Student: What catches my eye at this site is an arginine perched in a loop, between a glycine and a lysine. It belongs to the target, the archaeal hydrogenase maturation nickel metallochaperone HypA, and the binder is an antibody Fv.

The target is: MHEYEVARKIRETIKSDKIGILEIIIQDFINLWFQGKRFTDEDFTKKLMSFAKTYDFGHVIILNGRKQGIAIRFWEKGRQIELKGE

The starting design is: VH: QVQLVQSGAEVKKPGASVKVSCKASGYIFTYYDINWVRQATGQGLEWMGGMDPENKKTGYAQKFQGRVTMTTNTAISTAYMELSSLRSEDTAVYYCVRQFWALSLGDEFIIAYPWGQGTLVTVSS VL: QSVLTQPPSASGTPGQRVTISCSGSSSNIFGSSVSWYQQLPGTAPKLLIYSIFFGLSGVPDRFSGSKSGTSASLAIGGLQSEDEADYYCAAEDSSQPFTVVFGGGTRLTVL

Predicted starting complex, target first:
């Protein structure tokens, strides 16, 4: 699936959500966008950041206790509602 | 809606045991850690330990080592904390909390969310 | 043992900006960012992070966090009477694997 179509699906899902947040399991996101492609953790991180910037999404990666990525959350940029130390 | 719902208040005598349950809903139970935190009246939050429901590994605070057991039943998305050899100083509200890390712009945040509503355990003779 | 130190109390009047500090060490705050929790009387702690992460508990924009070295701060702008609560910081303790450390708590009074 082309990244434009991925972005469109994410945006439609966010807009239909009461809270305006989409959480995607990382393996499902990889399957949707990177189907049939090899990647590294560095390649994934760079592509995710570039994707979020290109289509103007806020995003965060959720890690488990073993520091493995398990999910990504996306939202529409437009309000500063993220609290961050520093 | 992500939610943790705990079992009701307990009254126990010294030397007894208590087992508090914590039912999770609205997320994939095995993907996130469950931690237990207690708070005596007028006191701060005290971490007791945590568990990874996927591999069943536990970590207990040294203060509770040998008295606490944390388990899960993944079929019903429920975590349990059992504290034995109760003393009066174990009187507290006991919370379960989902714990994970959030990575944002290169920064990691340790996150405890959501919290259960708390379970009051009273130990009195 | 690794400790996060908070002042036991803080106070302010409505409309003021109040800052609550959290001091740690290289084994906790230095290695990771701090999370903050609000506890109203008789209730469970509430995470003070943007609602967009969690959707269930809105946090007013007047709450902000910062970190420098082994210290962190929670700032509350435009103080309101409903902000009267206990506030806790939390961090990972890298000196003991997978150990969460809470600060001792700060009682905020709104005068």
């Amino acid at each position: 699936m082309h990244e434009y179509e991925v972005a469109r699906k994410i945006r439609e899902t966010i807009k239909s959500d009461k809270i305006g947040i989409l959480e995607i399991i990382i393996q499902d996101f990889i399957n949707l966008w990177f189907q049939g492609k090899r990647f590294t953790d560095e390649d994934f991180t760079k592509k995710l950041m570039s994707f979020a910037k290109t289509y103007d999404f806020g995003h965060v990666i959720i890690l488990n206790g073993r520091k493995q990525g398990i999910a990504i959350r996306f939202w529409e940029k437009g309000r500063q509602i993220e609290l961050k130390g520093e | 809606q992500v939610q943790l719902v705990q079992s009701g208040a307990e009254v126990k005598k010294p030397g007894a045991s208590v087992k508090v349950s914590c039912k999770a809903s609205g997320y994939i139970f095995t993907y996130y850690d469950i931690n237990w935190v207690r708070q005596a009246t007028g006191q701060g939050l005290e971490w007791m330990g945590g568990m990874d429901p996927e591999n069943k590994k536990t970590g207990y605070a040294q203060k509770f080592q040998g008295r606490v057991t944390m388990t899960t039943n993944t079929a019903i998305s429920t975590a349990y904390m059992e504290l034995s050899s109760l003393r009066s100083e174990d009187t507290a509200v006991y919370y379960c909390v989902r714990q994970f890390w959030a990575l944002s712009l290169g920064d990691e945040f340790i996150i405890a969310y959501p919290w259960g509503q708390g379970t009051l355990v009273t130990v009195s003779s | 043992q690794s400790v996060l130190t908070q002042p036991p109390s803080a106070s302010g009047t409505p409309g003021q900006r109040v800052t609550i500090s959290c001091s740690g060490s290289s084994s906790n705050i230095f290695g990771s960012s701090v999370s903050w929790y609000q506890q109203l009387p008789g209730t469970a702690p509430k995470l003070l992070i943007y609602s967009i992460f969690f959707g269930l508990s809105g946090v007013p924009d007047r709450f902000s966090g910062s970190k420098s070295g082994t210290s962190a701060s929670l700032a509350i702008g435009g103080l309101q009477s409903e902000d009267e609560a206990d506030y806790y910081c939390a961090a990972e303790d890298s000196s003991q694997p997978f150990t969460v450390v809470f600060g001792g708590g700060t009682r905020l009074t709104v005068l």

How do they meet?

Tutor: Every structure and outcome here is computed, so treat each as plausible but unmeasured. H: and L: mark the binder's heavy and light chains, target residues have no prefix, and numbering runs sequentially along each chain.

Your arginine, Arg66, forms salt bridges with H:Asp52 and H:Glu54, while Lys67 pairs with H:Glu108 and L:Glu92. In CDR-H3, H:Trp101 and H:Leu103 make backbone hydrogen bonds to a target strand at Leu63 and Ile61. H:Tyr31 and H:Tyr32 together cover Ile25, Ile62 and Ile70.

Student: What does H:p.Phe100Tyr + H:p.Leu103Lys do?

Tutor: It gives a better predicted binder. H:Tyr100 still rests on Ile62, but now also lies against Arg73 and hydrogen-bonds to it. H:Lys103 keeps the backbone bond to Ile61 while its packing moves to Leu63. The pose shifts, and L:Ile52 leaves Ile81. The added hydroxyl may explain the gain, though neither swap is tested alone. This design becomes the incumbent, the one the next step builds on.

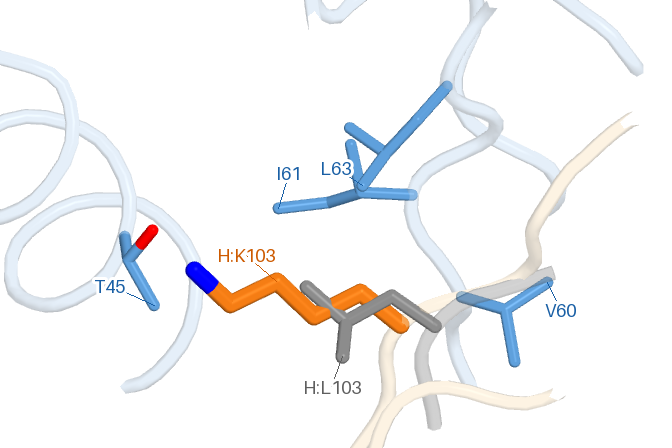
H:p.Leu103Lys near target Val60, Ile61 and Leu63, with the old side chain gray, the new one orange and target residues blue. The close-ups each come from a single predicted structure, whose polar contacts are dashed; a bond that most other predictions lack is treated as absent in the text.

Student: And H:p.Tyr100Val + L:p.Glu92Pro?

Tutor: That comes out far behind in the prediction, so the incumbent stays. No reliable pose emerges, leaving no new contacts to read. Valine removes the ring that meets Ile62 and Arg73, while proline removes a charge partner of Lys67 and could distort CDR-L3. Either might be responsible.

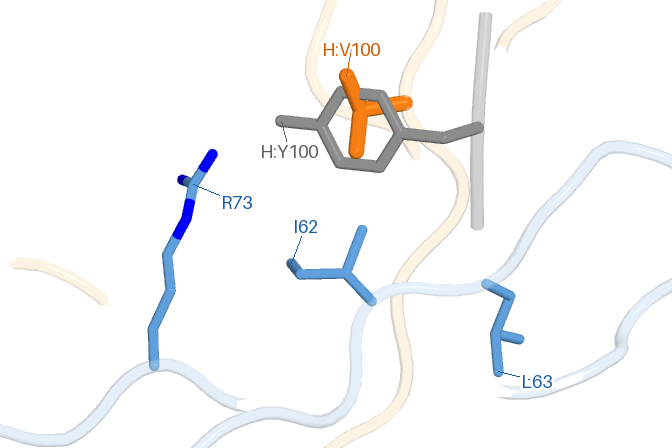
H:p.Tyr100Val with target Ile62, Leu63 and Arg73.

Student: What about H:p.Tyr113Asp + L:p.Glu92Lys?

Tutor: The prediction is about level, and neither swap is kept. H:Tyr113 only grazes Glu86, and neither new residue holds a steady contact. The pose shifts, H:Trp101 leaves Asn64 and Gly65, and the salt bridge from L:Glu92 to Lys67 disappears. That bridge therefore looks dispensable, perhaps because H:Glu108 also serves Lys67.

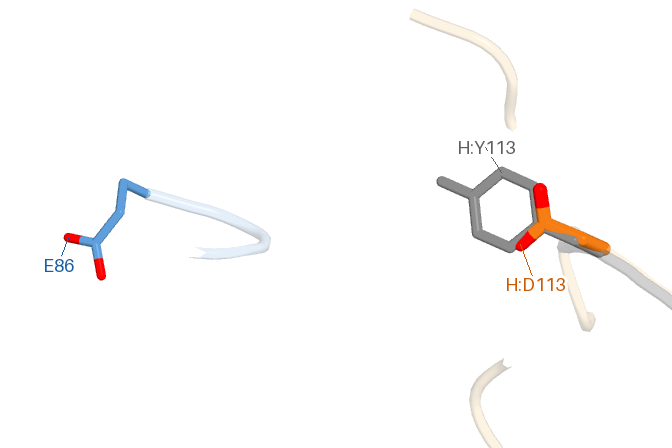
H:p.Tyr113Asp with target Glu86.

Student: How does H:p.Tyr113Met + L:p.Phe53Leu fare?

Tutor: It roughly ties with the incumbent, which stays. The methionine settles against Leu83 and Lys84, and H:Ile28 reaches Ile25, while the leucine gives up a faint touch on Trp75. Additional contacts need not improve predicted binding.

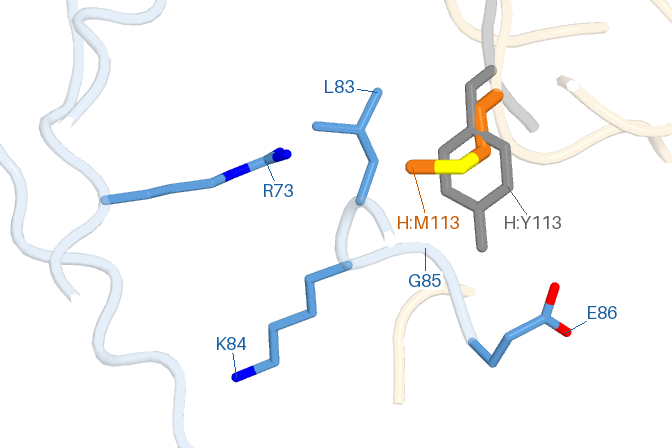
H:p.Tyr113Met with target Leu83, Lys84 and Glu86.

Student: Suppose the step is L:p.Phe53Tyr + L:p.Ser57Asp.

Tutor: Predicted binding is essentially unchanged, so both are dropped. L:Tyr53 lies more fully against Trp75 and also meets Leu83, while neither serine nor aspartate at L:57 engages the target steadily. Extra aromatic packing here seems to buy little.

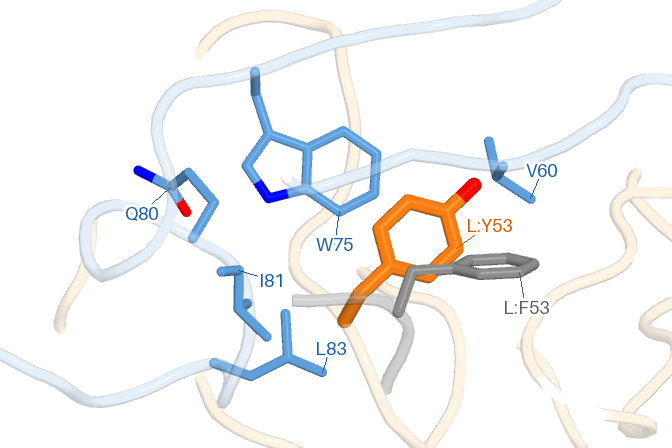
L:p.Phe53Tyr with target Val60, Trp75 and Leu83.

Student: What happens with H:p.Trp101Gln + H:p.Lys103Ile?

Tutor: It is a poorer predicted binder and is set aside. Both backbone bonds survive, and isoleucine meets Leu63 as lysine does. But tryptophan spreads over Leu63, Asn64, Gly65 and Lys67, whereas glutamine lies only against Lys67, adding a hydrogen bond there. In the shifted pose, Arg66 trades H:Glu54 for H:Asp33. Lost ring coverage is a plausible cause, though the isoleucine may contribute.

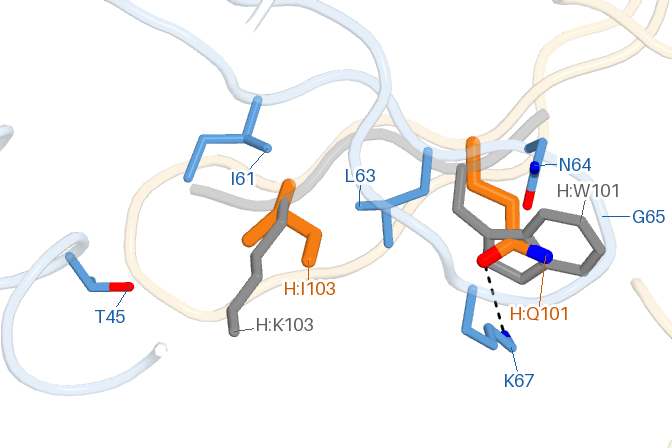
H:p.Trp101Gln + H:p.Lys103Ile with target Ile61, Leu63, Asn64, Gly65 and Lys67.

Student: And H:p.Leu105Ser + L:p.Phe54Tyr?

Tutor: That comes out about even, leaving the incumbent in place. Serine skims Met49 just as leucine does, and the ring at L:54 loosens against Trp75. Neither contact appears to carry much weight.

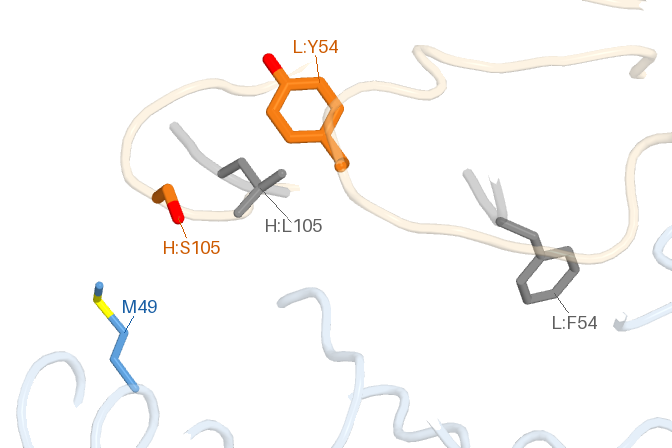
H:p.Leu105Ser + L:p.Phe54Tyr with target Met49, the old binder overlaid on the new pose.

Student: What comes of H:p.Tyr32Asp + H:p.Asn55His?

Tutor: A much poorer predicted binder, which is discarded. It has no dependable pose. In the incumbent, H:Tyr32 covers Ile62 and Ile70 and hydrogen-bonds to Glu23, while H:Asn55 merely brushes Arg66. Aspartate would put a negative charge beside a glutamate and two hydrophobic side chains, so I suspect that swap, without being able to clear the histidine.

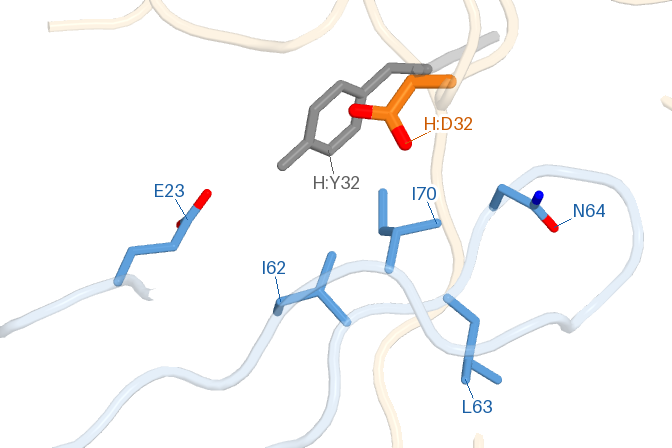
H:p.Tyr32Asp with target Glu23, Ile62 and Ile70.

Student: How about L:p.Tyr50Ile + L:p.Phe54Leu?

Tutor: The prediction hardly moves, and the incumbent holds. The framework residue at L:50 draws back from Leu83, and L:54 moves from Trp75 to Gln80 as the pose shifts. These two light-chain rings seem replaceable.

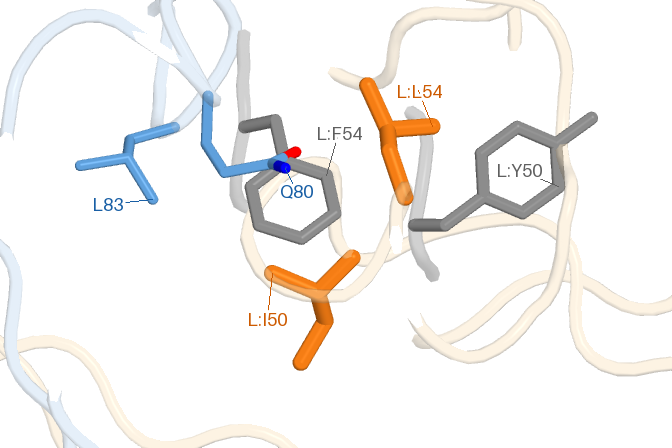
L:p.Tyr50Ile + L:p.Phe54Leu with target Gln80 and Leu83, the old binder overlaid on the new pose.

Student: Where does H:p.Tyr100Glu + H:p.Trp101Ser land?

Tutor: Behind in the prediction, so it is not kept. H:Glu100 stays on Ile62 and forms a salt bridge with Arg73. H:Ser101 holds Leu63 and hydrogen-bonds to Lys67, but no longer covers the loop, and H:Tyr32 loses Ile62. The new polar contacts apparently cannot make up for losing both rings.

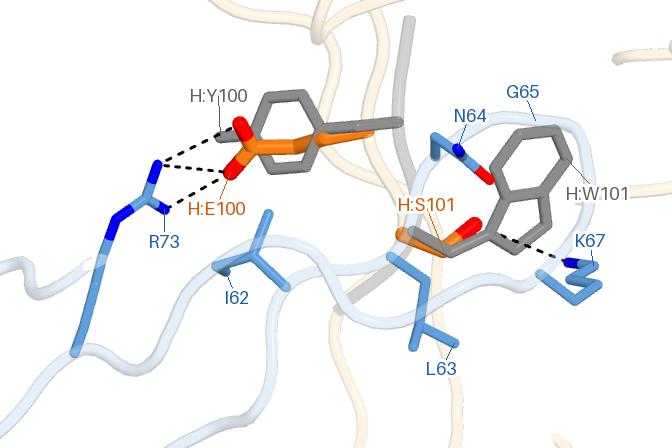
H:p.Tyr100Glu + H:p.Trp101Ser with target Ile62, Leu63, Lys67 and Arg73.

Student: What of H:p.Trp101Tyr + L:p.Phe54Lys?

Tutor: It is about as good a predicted binder as the incumbent, which remains. Tyrosine reproduces tryptophan's backbone bond and its coverage of Leu63, Asn64, Gly65 and Lys67, suggesting that either flat ring suits this surface. The pose shifts, L:Lys54 meets Gln80 instead of Trp75, and H:Tyr100 loses its hydrogen bond to Arg73, so that bond may not be essential.

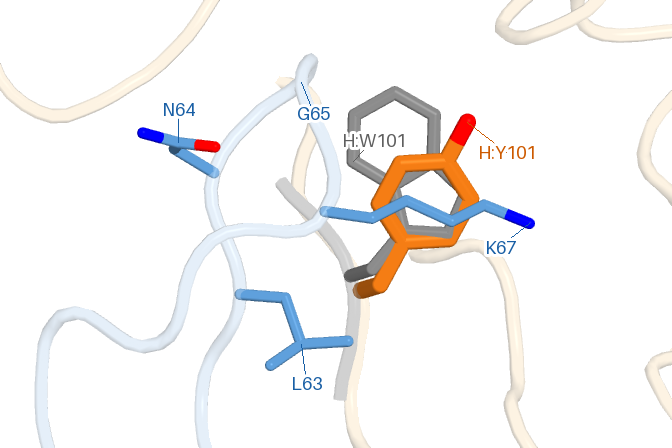
H:p.Trp101Tyr with target Leu63, Asn64, Gly65 and Lys67.

Student: And H:p.Asp33Tyr + H:p.Tyr113Arg?

Tutor: That pair falls far behind in the prediction and is dropped. H:Tyr33 rests on Gly65, which aspartate only grazes, and H:Arg113 has no steady partner. These contacts don't explain so large a loss. Bulk at H:33 or positive charge at H:113 might disturb the binder's own loops.

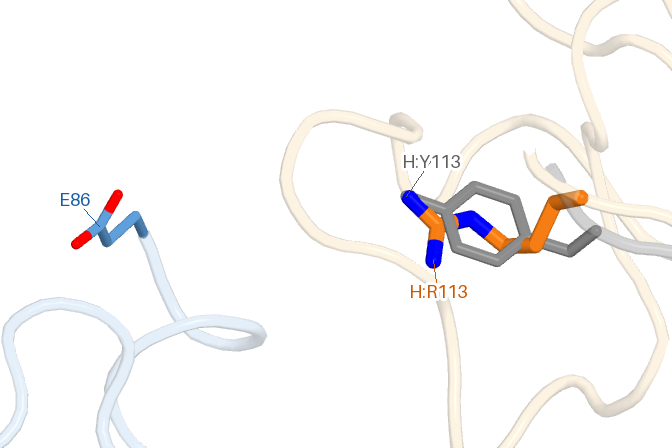
H:p.Tyr113Arg with target Glu86.

Student: What does H:p.Tyr31Gln + H:p.Tyr113Lys give?

Tutor: A poorer predicted binder, so the incumbent stays. The pose shifts, H:Gln31 keeps Ile70 but loses Ile25, and H:Lys113 lacks even tyrosine's faint contact with Glu86. Both steps with a positive residue at H:113 lose ground, unlike those with aspartate or methionine, but each includes another swap.

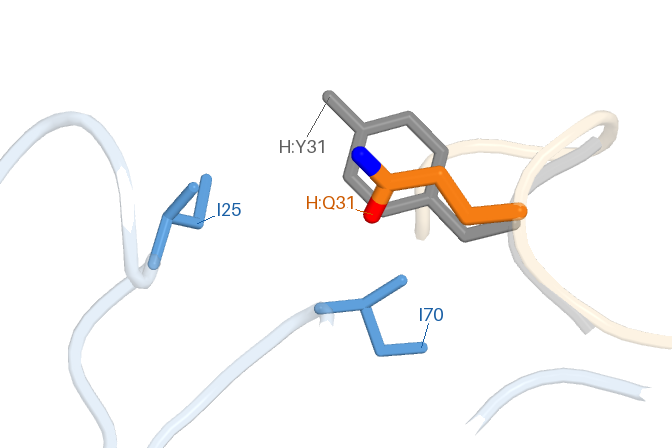
H:p.Tyr31Gln with target Ile25 and Ile70.

Student: How does H:p.Tyr31Ile + H:p.Asn55Asp do?

Tutor: It comes out ahead in the prediction and becomes the incumbent. H:Asp55 forms a salt bridge with Arg66, taking over from H:Glu54. H:Ile31 keeps Ile70 and loses Ile25, which H:Ile28 picks up. H:Tyr32 gains a hydrogen bond to Arg73, and H:Asp33 gains one to the backbone of Gly65. An acid suits the arginine and isoleucine suits the hydrophobic patch, so either swap could be helping.

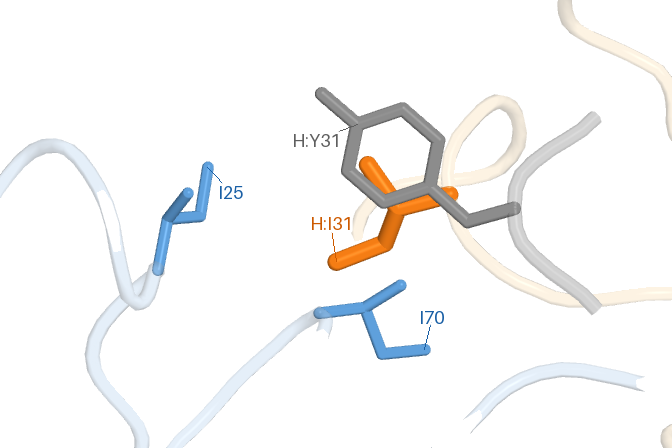
H:p.Tyr31Ile with target Ile25 and Ile70.

Student: And H:p.Trp101Tyr + H:p.Ala102Val?

Tutor: This is a better predicted binder, and both swaps are kept. Tyrosine again preserves tryptophan's contacts. Alanine only skims Ile61 and Ile62, whereas the larger valine sits against Val60. The pose shifts, bringing H:Lys57 against Arg66. Since the earlier step with H:Tyr101 is level, valine's hydrophobic contact seems the likelier cause, though it is never isolated.

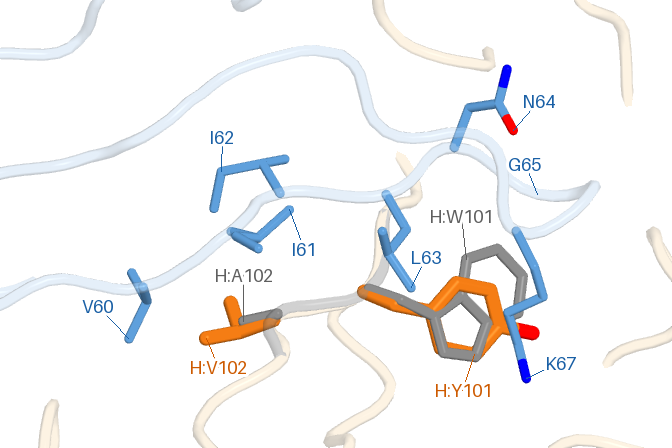
H:p.Trp101Tyr + H:p.Ala102Val with target Val60 through Gly65, and Lys67.

Student: Which design is best overall?

Tutor: The one carrying H:p.Tyr31Ile + H:p.Asn55Asp + H:p.Phe100Tyr + H:p.Trp101Tyr + H:p.Ala102Val + H:p.Leu103Lys. It is a far better predicted binder than the start, with a confidently modelled interface.

Its sequence is: VH: QVQLVQSGAEVKKPGASVKVSCKASGYIFTIYDINWVRQATGQGLEWMGGMDPEDKKTGYAQKFQGRVTMTTNTAISTAYMELSSLRSEDTAVYYCVRQYYVKSLGDEFIIAYPWGQGTLVTVSS VL: QSVLTQPPSASGTPGQRVTISCSGSSSNIFGSSVSWYQQLPGTAPKLLIYSIFFGLSGVPDRFSGSKSGTSASLAIGGLQSEDEADYYCAAEDSSQPFTVVFGGGTRLTVL

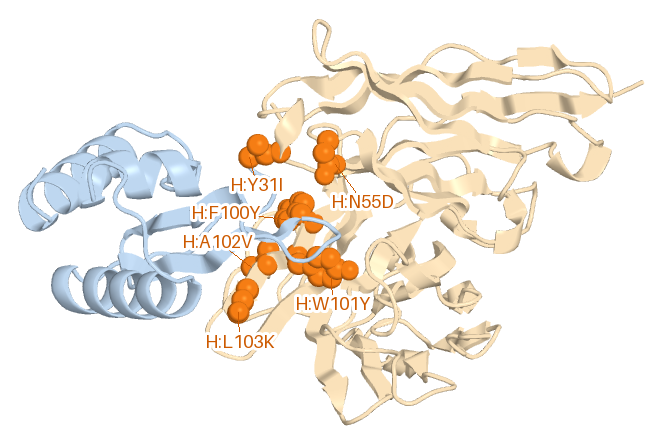
The final complex, with the target pale blue, the binder pale orange and side chains that differ from the start as orange spheres.

Student: So what does this target want from a binder?

Tutor: With the caution that all swaps come in pairs, the predictions favor a CDR-H3 that bonds backbone to backbone with Leu63 and Ile61, through H:101 and H:103. Around that pairing, they favor tyrosine at H:100 against Ile62 and Arg73, an aromatic ring at H:101 over the loop, and valine at H:102 against Val60.

They also favor tyrosine at H:32, combining a ring for the isoleucines with a hydroxyl for polar neighbors, and a hydrophobic residue at H:31 for Ile70. Acids at H:52 and H:55 suit Arg66, as one at H:108 suits Lys67. The light chain's contacts around Trp75 and Leu83 look tolerant of change.

They argue against trading the rings at H:32, H:100 or H:101 for smaller, nonaromatic side chains, even where a new polar contact forms. Bulk at H:33, positive charge at H:113, histidine at H:55 and proline at L:92 appear only in poorer predicted binders, so they are best avoided too.